A phenylalanine on one helix marks the middle of this binding site, with a histidine to one side and a tryptophan farther along. The target is an antitoxin SocA-like Panacea domain-containing protein from Sulfolobaceae, and its partner is a 92-residue helical minibinder.

Target sequence: MRELPDKTRYYTLDEAEGKEFEKVDLFISDVVLILFGLSPDKPIYSRIKYQKGLFLFYKELDKKGYTYEDPHFIPYSYGPYSFLLTQELDNLVWSNFIKVEGQYGKETEAFSLTEKGKREAQAIIEEKIRRKDLEDFKLFRRSIDQYTVKGILRYVYANYPQYKERSKIKDKFKEIKWGRGKG

Starting binder: MEKEIEKKLKENKSDESKEIFRELLEEFKEEIAEKYSEVTDEEEFDQYFRRKKRRFQHKLFIALYNRDVSPEEIEEILFYFRIEQFELYKRL

Computed backbone of the complex, before any changes:
Amino acid sequence: MRELPDKTRYYTLDEAEGKEFEKVDLFISDVVLILFGLSPDKPIYSRIKYQKGLFLFYKELDKKGYTYEDPHFIPYSYGPYSFLLTQELDNLVWSNFIKVEGQYGKETEAFSLTEKGKREAQAIIEEKIRRKDLEDFKLFRRSIDQYTVKGILRYVYANYPQYKERSKIKDKFKEIKWGRGKG
Amino acid sequence: MEKEIEKKLKENKSDESKEIFRELLEEFKEEIAEKYSEVTDEEEFDQYFRRKKRRFQHKLFIALYNRDVSPEEIEEILFYFRIEQFELYKRL
């Protein structure tokens, strides 16, 4: 185990053993690309729908018994939020798997697979998603696509009220814009 | 008096967070530079770079969150990492 200068046990169990992240069925990048690849020609609109759609998709993965790299959803401004999912979206855009259109932060901002992304998403689905689950996941993606931003927020708050805890703090952060890069 | 103690504790956590980020970032930069010098295939390097970014971001989030760093400070540090990895990649 390596220690940082001012901490005795900084490193996670993953670093201590070197294997925890590699024992899961699905990495964060896999889950993101799978959700897009379930309807490869349709964009996902809005950063809110990205986050909440994936939150609900992780619940579907749990129901079907998949293991995955934990995205660490926490209560934040608009309910459950994963910083790791936002970072991975940016990573996939950087690597030309996902393209972005429209104004940052608007409900019309659109994320879609590139041709490279479609090929990679299809390969991941074929390798890692059990054939018996595929139609259910396609139906799930279709239902996510039909929610408005307001609708999916309403659904998530009604079914997962434990994530409301920090939404009263959002007024304290109105001065902090999402104008720092794409994050 | 109690407010002064709380302020000092918060400042200490902020300094700790910055040190955690610095140590992990230097390690990340060294790994990336070494890999860049070892491979000639641009796609292989880019795949490595993407994978190491994901793992760095995950490790950093866990280290900060388990130490009760606020979500707002974690967001800020992850934003700084986005800048650092852009600058690193450009200099390769």

Every structure and effect on binding here is computed, not measured. Target residues are marked as such, and all others are the binder's. Each candidate is built on the baseline, the best design so far.

Q: Loop residue Asp68 has no steady target contact, and Phe86 on helix 3 grazes target Trp94. Do D68G and F86Q improve binding?

A: Yes, predicted binding improves, and both changes enter the baseline. The binder shifts, Gln86 settles against target Trp94, and Gly68 stays clear. Closer packing or a more flexible loop could be responsible.

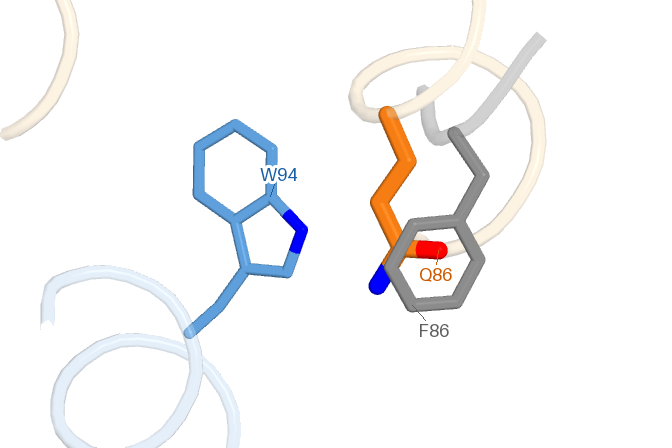
F86Q beside target Trp94, with the old side chain gray, the new one orange and the target blue. These views use one predicted model apiece and draw its polar contacts as dashes; the text follows the consensus of the predictions, so the two can differ.

Q: Phe56 on helix 2 lacks a steady partner, while Gln86 rests on target Trp94. Do F56H and Q86T help or hurt?

A: Neither, by prediction, so the baseline stands. His56 also finds no partner and Thr86 keeps the tryptophan contact, suggesting another small polar residue can serve.

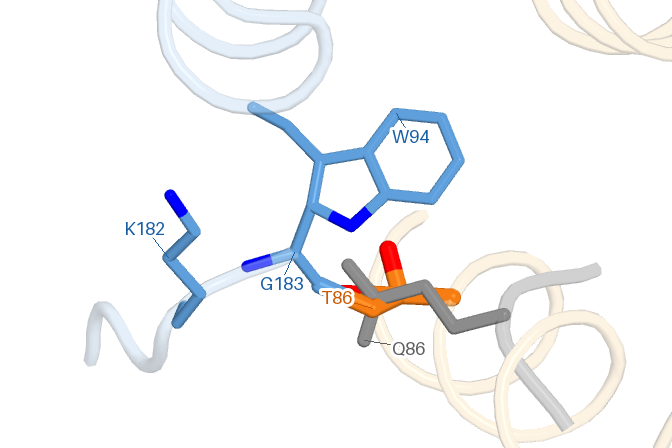
Q86T with target Trp94, Lys182 and Gly183.

Q: On helix 2, Arg55 touches target Phe21, His58 hydrogen-bonds to target Glu69 and His72, and Phe61 nestles against target His72, Phe83 and Leu84. How do R55V, H58K and F61Y alter the interaction?

A: The modelled strength is essentially unaltered, and none is kept. Val55 loses contact, Lys58 forms a salt bridge with target Glu69, and Tyr61 retains the ring's packing while hydrogen-bonding to target His72. Gains and losses may cancel.

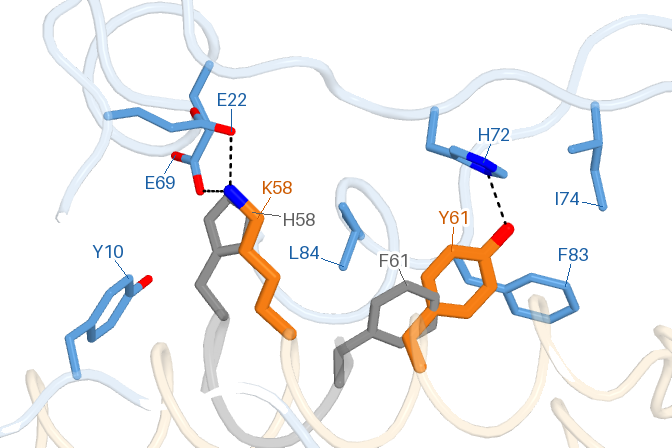
H58K and F61Y with target Glu69, His72, Phe83 and Leu84.

Q: Consider H58L, L60F and L78N. His58 bonds to target Glu69 and His72, Leu60 brushes target Leu13, and Leu78 on helix 3 covers target Phe83 and Gln87. Is binding raised, lowered or preserved?

A: Predicted binding is sharply lowered. Phe60 and Asn78 both touch target Phe83, and Leu58 still packs but loses the histidine's hydrogen bonds. That loss, or a polar asparagine against an aromatic ring, may be costly.

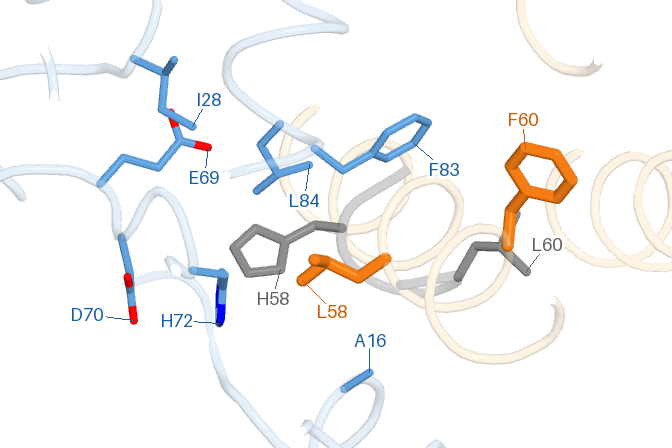
H58L and L60F with target Glu69, His72 and Phe83.

Q: On helix 2, Lys53 skims target Asn91, while Arg54 touches target Phe27 and Glu88 and pairs with target Glu69. Do K53F and R54L improve on the baseline?

A: No, predicted binding declines. Phe53 meets target Asn91, and Leu54 meets target Ile28, Leu84 and Glu88. Greasy contacts probably cannot replace a positive charge near these glutamates.

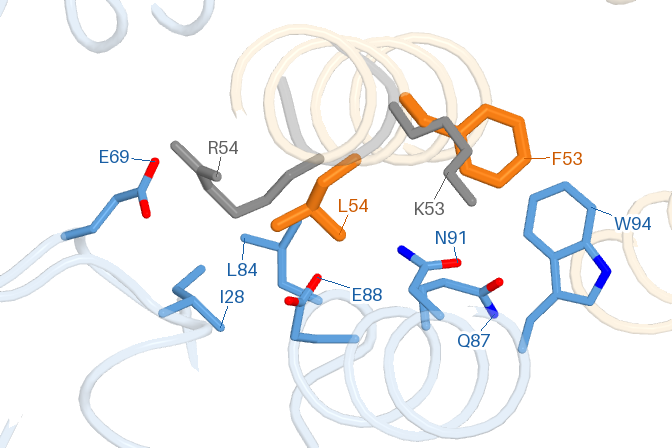
R54L and K53F with target Glu69, Glu88 and Asn91.

Q: Arg55 lies against target Phe21, and Gln86 against target Trp94. Do R55A and Q86L help or hurt?

A: They hurt badly in the model. Ala55 only grazes target Ala16, Leu86 stays on the tryptophan, and His58 loses its hydrogen bond to target His72 as the binder moves. An earlier candidate tolerated losing Arg55, so that alone is an incomplete explanation.

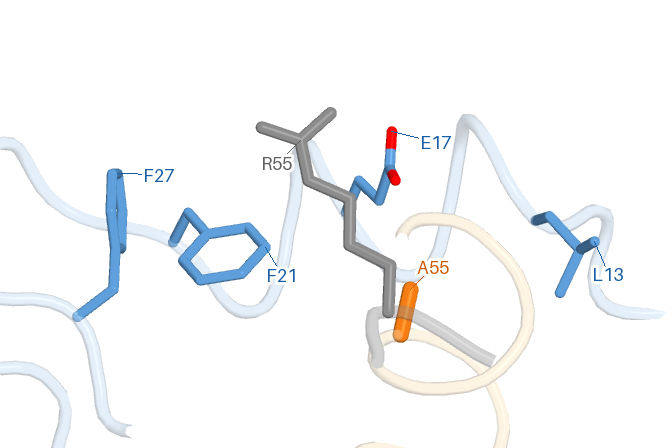
R55A with target Leu13, Glu17, Phe21 and Phe27.

Q: Glu23 on helix 1 has no steady contact, while Phe61 sits against target His72, Phe83 and Leu84. How do E23D and F61L alter the interaction?

A: The predicted interaction is greatly diminished, and the binder can no longer be placed reliably. Since tyrosine was tolerated at 61, the missing aromatic ring is the likelier cause.

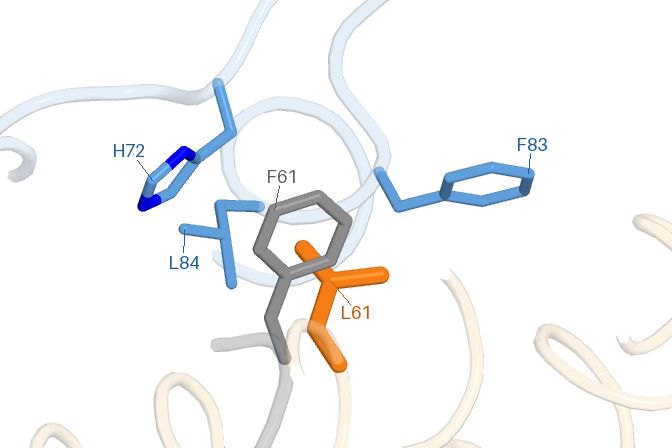
F61L with target His72, Phe83 and Leu84.

Q: Consider R54H, Q57M and Q86N. Arg54 pairs with target Glu69, Gln57 hydrogen-bonds to target Asn91, and Gln86 touches target Trp94. Does binding rise, fall or hold?

A: It is predicted to fall steeply, leaving no trustworthy arrangement to inspect. Losing both the salt bridge and the hydrogen bond from helix 2 is a plausible cause.

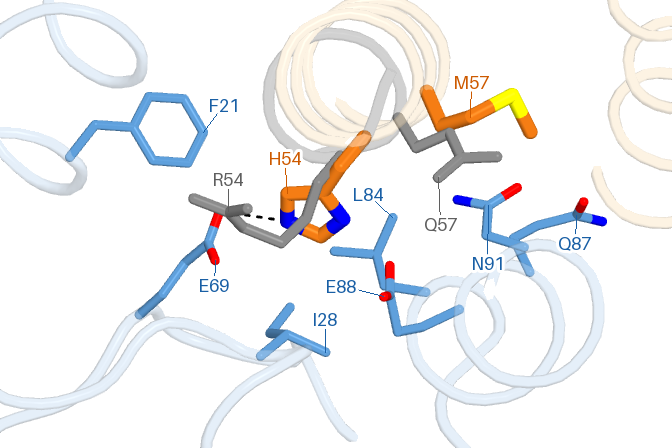
R54H and Q57M with target Glu69, Gln87 and Asn91.

Q: Arg50 on helix 2 leans on target Phe97, near the like-charged target Lys116, and Gln86 meets target Trp94. Do R50H and Q86F improve binding?

A: No, computed binding declines. Both new rings touch target Trp94, while Arg54 loses target Glu69 and pairs with target Glu88. This rearrangement may outweigh any relief from repulsion.

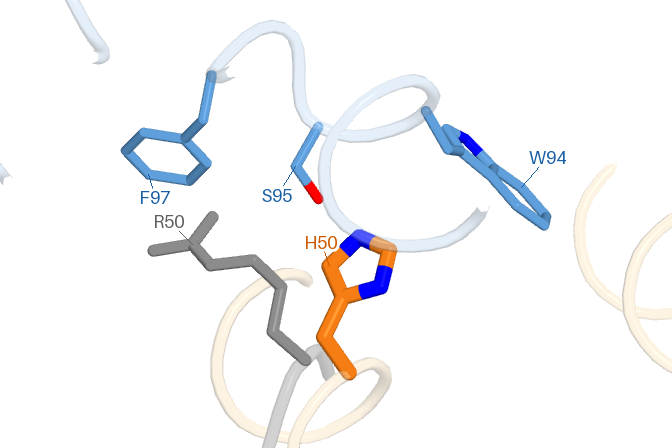
R50H with target Trp94, Ser95 and Phe97.

Q: Ile62 on helix 2 presses against target His72, and Gln85 on helix 3 just reaches target Trp94. Do I62Q and Q85M help or hurt?

A: They hurt predicted binding severely, and no dependable placement emerges. Position 62 probably needs a hydrophobic side chain, though neither change is tested alone.

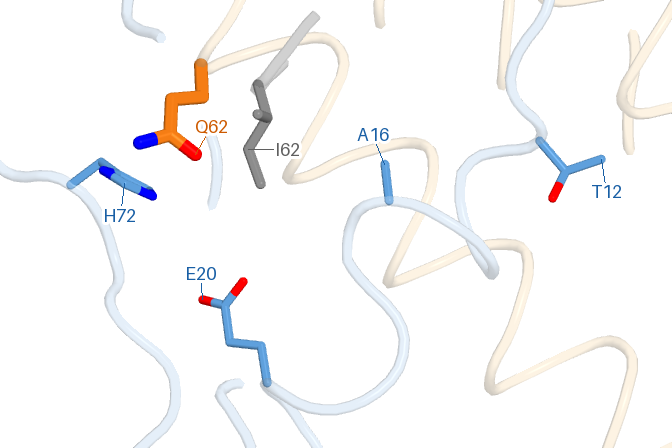
I62Q with target Thr12, Ala16, Glu20 and His72.

Q: On helix 2, Lys59 touches target Leu13 and forms a salt bridge with target Glu17, while Asn66 brushes target Thr12. How do K59I and N66S alter the interaction?

A: The predicted interaction is enhanced, and both join the baseline. Ile59 rests on target Glu17, Ser66 has no steady partner, and Gln57 regains a hydrogen bond to target Gln87. The shifted fit may be worth more than the lost salt bridge.

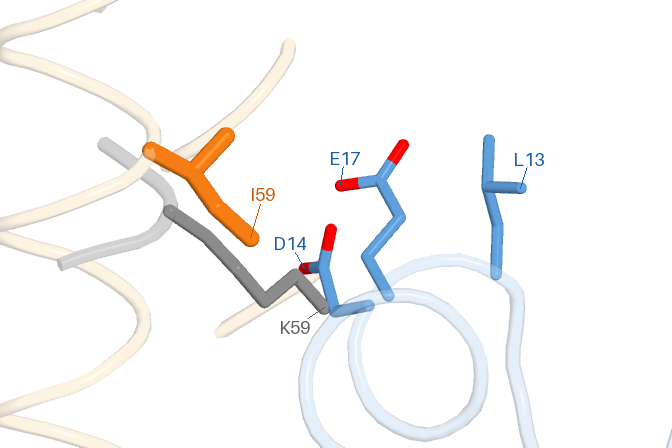
K59I with target Leu13, Asp14 and Glu17.

Q: Consider E23K on helix 1 and F79N on helix 3, where neither old residue steadily touches the target. Is binding raised, lowered or preserved?

A: Predicted binding is preserved, and the baseline stays. Lys23 reaches target Leu4 and Asn79 hydrogen-bonds to target Gln87, contacts perhaps too exposed to add much.

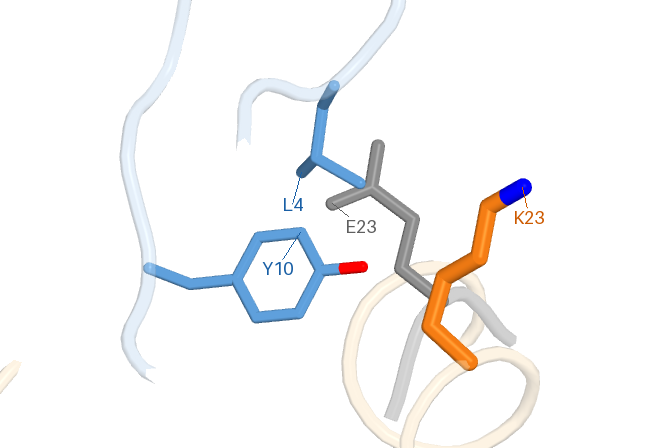
E23K with target Leu4 and Tyr10.

Q: Glu31 on helix 1 sits near the like-charged target Asp14, and Glu72 on helix 3 pairs with target Arg166. Do E31K and E72D improve binding?

A: No, modelled binding is on a par, so neither is kept. Lys31 pairs with target Asp14, while Asp72 trades its salt bridge for a hydrogen bond to target Tyr76. The effects may offset each other.

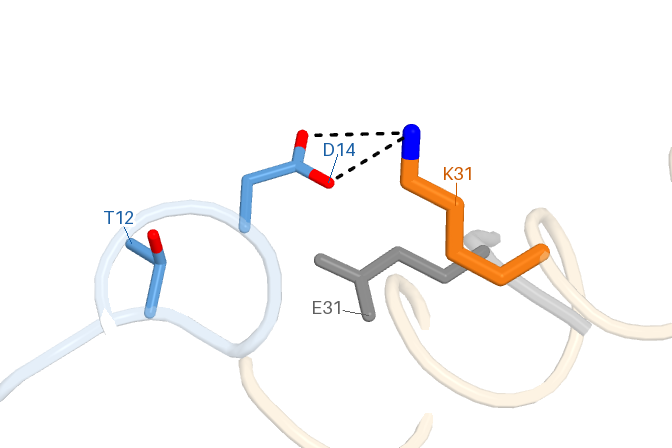
E31K with target Thr12 and Asp14.

Q: Glu27 on helix 1 is also near target Asp14, and Phe61 lies against target His72 and Phe83. Do E27Q and F61P help or hurt?

A: They hurt greatly in the prediction, which cannot settle the binder's position. Proline removes the aromatic ring and probably disrupts helix 2 as well.

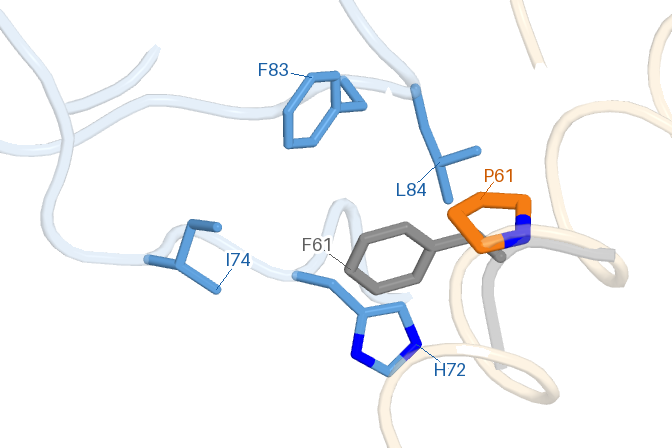
F61P overlaid on the baseline's pose, with target His72, Ile74, Phe83 and Leu84.

Q: Along helix 3, Pro71 touches target Ile74, Tyr76, Phe83 and Arg166, Arg82 pairs with target Asp90, and Gln86 meets target Trp94. How do P71Y, R82K and Q86P alter the interaction?

A: The computed interaction is much diminished. Tyr71 keeps most of the packing and Lys82 keeps the salt bridge, but Pro86 loses the tryptophan. A proline well inside the helix is the leading suspect.

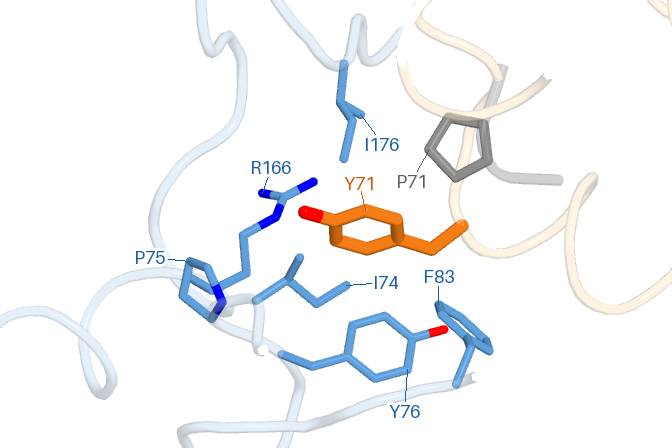
P71Y with target Ile74, Tyr76, Phe83 and Arg166.

Q: Consider K52L, R55P and E72D. Lys52 skims target Asp14, Arg55 skims target Phe21 and Phe27, and Glu72 pairs with target Arg166. Does binding rise, fall or hold?

A: Predicted binding falls sharply. Leu52 meets target Glu17, Pro55 meets target Ala16, and Asp72 bonds to target Tyr76. E72D was tolerated in another candidate, so proline distorting helix 2 seems the likelier problem.

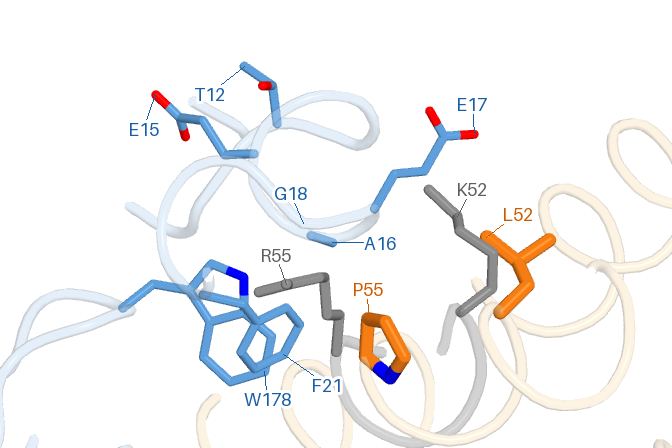
R55P and K52L with target Ala16, Glu17 and Phe21.

Q: Glu42 on helix 2 and Leu88 on helix 3 have no steady partners, while Pro71 touches target Ile74, Tyr76, Phe83 and Arg166. Do E42P, P71L and L88F improve binding?

A: Yes, predicted binding improves, and all three are kept. Leu71 lies against target Ile74, Tyr76 and Phe83, while Glu27 gains a salt bridge with target Arg2. Leucine may suit this hydrophobic patch, though Pro42 and Phe88, still without steady contacts, could act through the fold.

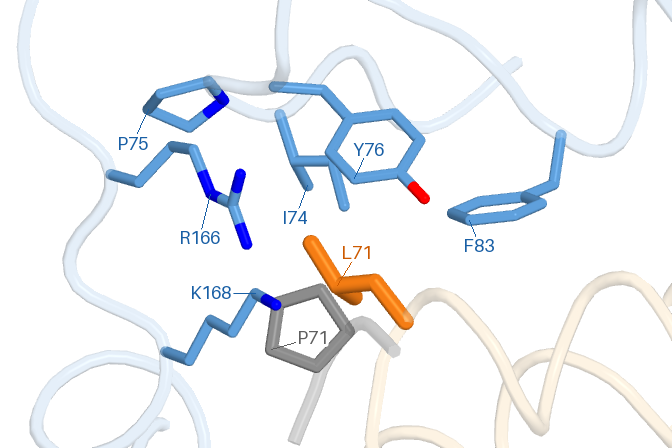
P71L with target Ile74, Tyr76 and Phe83.

That candidate is the best overall, carrying E42P, K59I, N66S, D68G, P71L, F86Q and L88F. Its interface is modelled with confidence, and its predicted binding is far better than the starting design's.

Final binder: MEKEIEKKLKENKSDESKEIFRELLEEFKEEIAEKYSEVTDPEEFDQYFRRKKRRFQHILFIALYSRGVSLEEIEEILFYFRIEQQEFYKRL

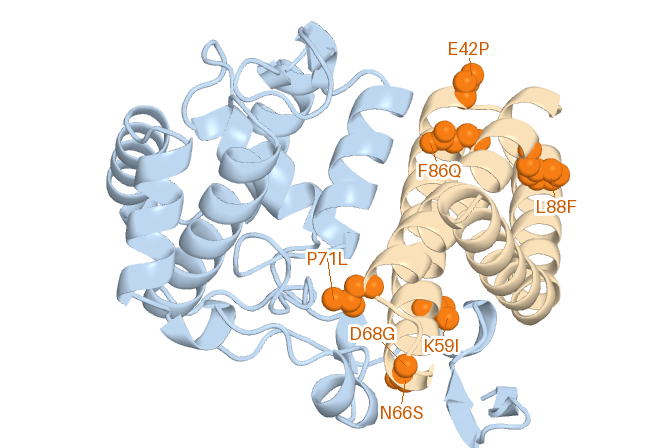
The final complex, with the target pale blue, the binder pale orange and the changed side chains as orange spheres.

The predictions favor a hydrophobic center over target His72, Phe83 and Leu84, with an aromatic ring at binder position 61 and aliphatic side chains at 62, 71 and 78. Isoleucine also suits 59, which ends up among target Tyr10, Leu13, Ala16 and Trp178.

Around that center they favor polar partners: arginine at 54 and histidine or lysine at 58 for target Glu69, glutamine at 57 for target Asn91, and glutamine or threonine at 86 beside target Trp94. Because the changes came in groups, each preference is an inference. The things to avoid appear to be losing the ring at 61, making 62 or 78 polar, making 54 or 58 greasy, and placing proline midway along a helix that faces the target.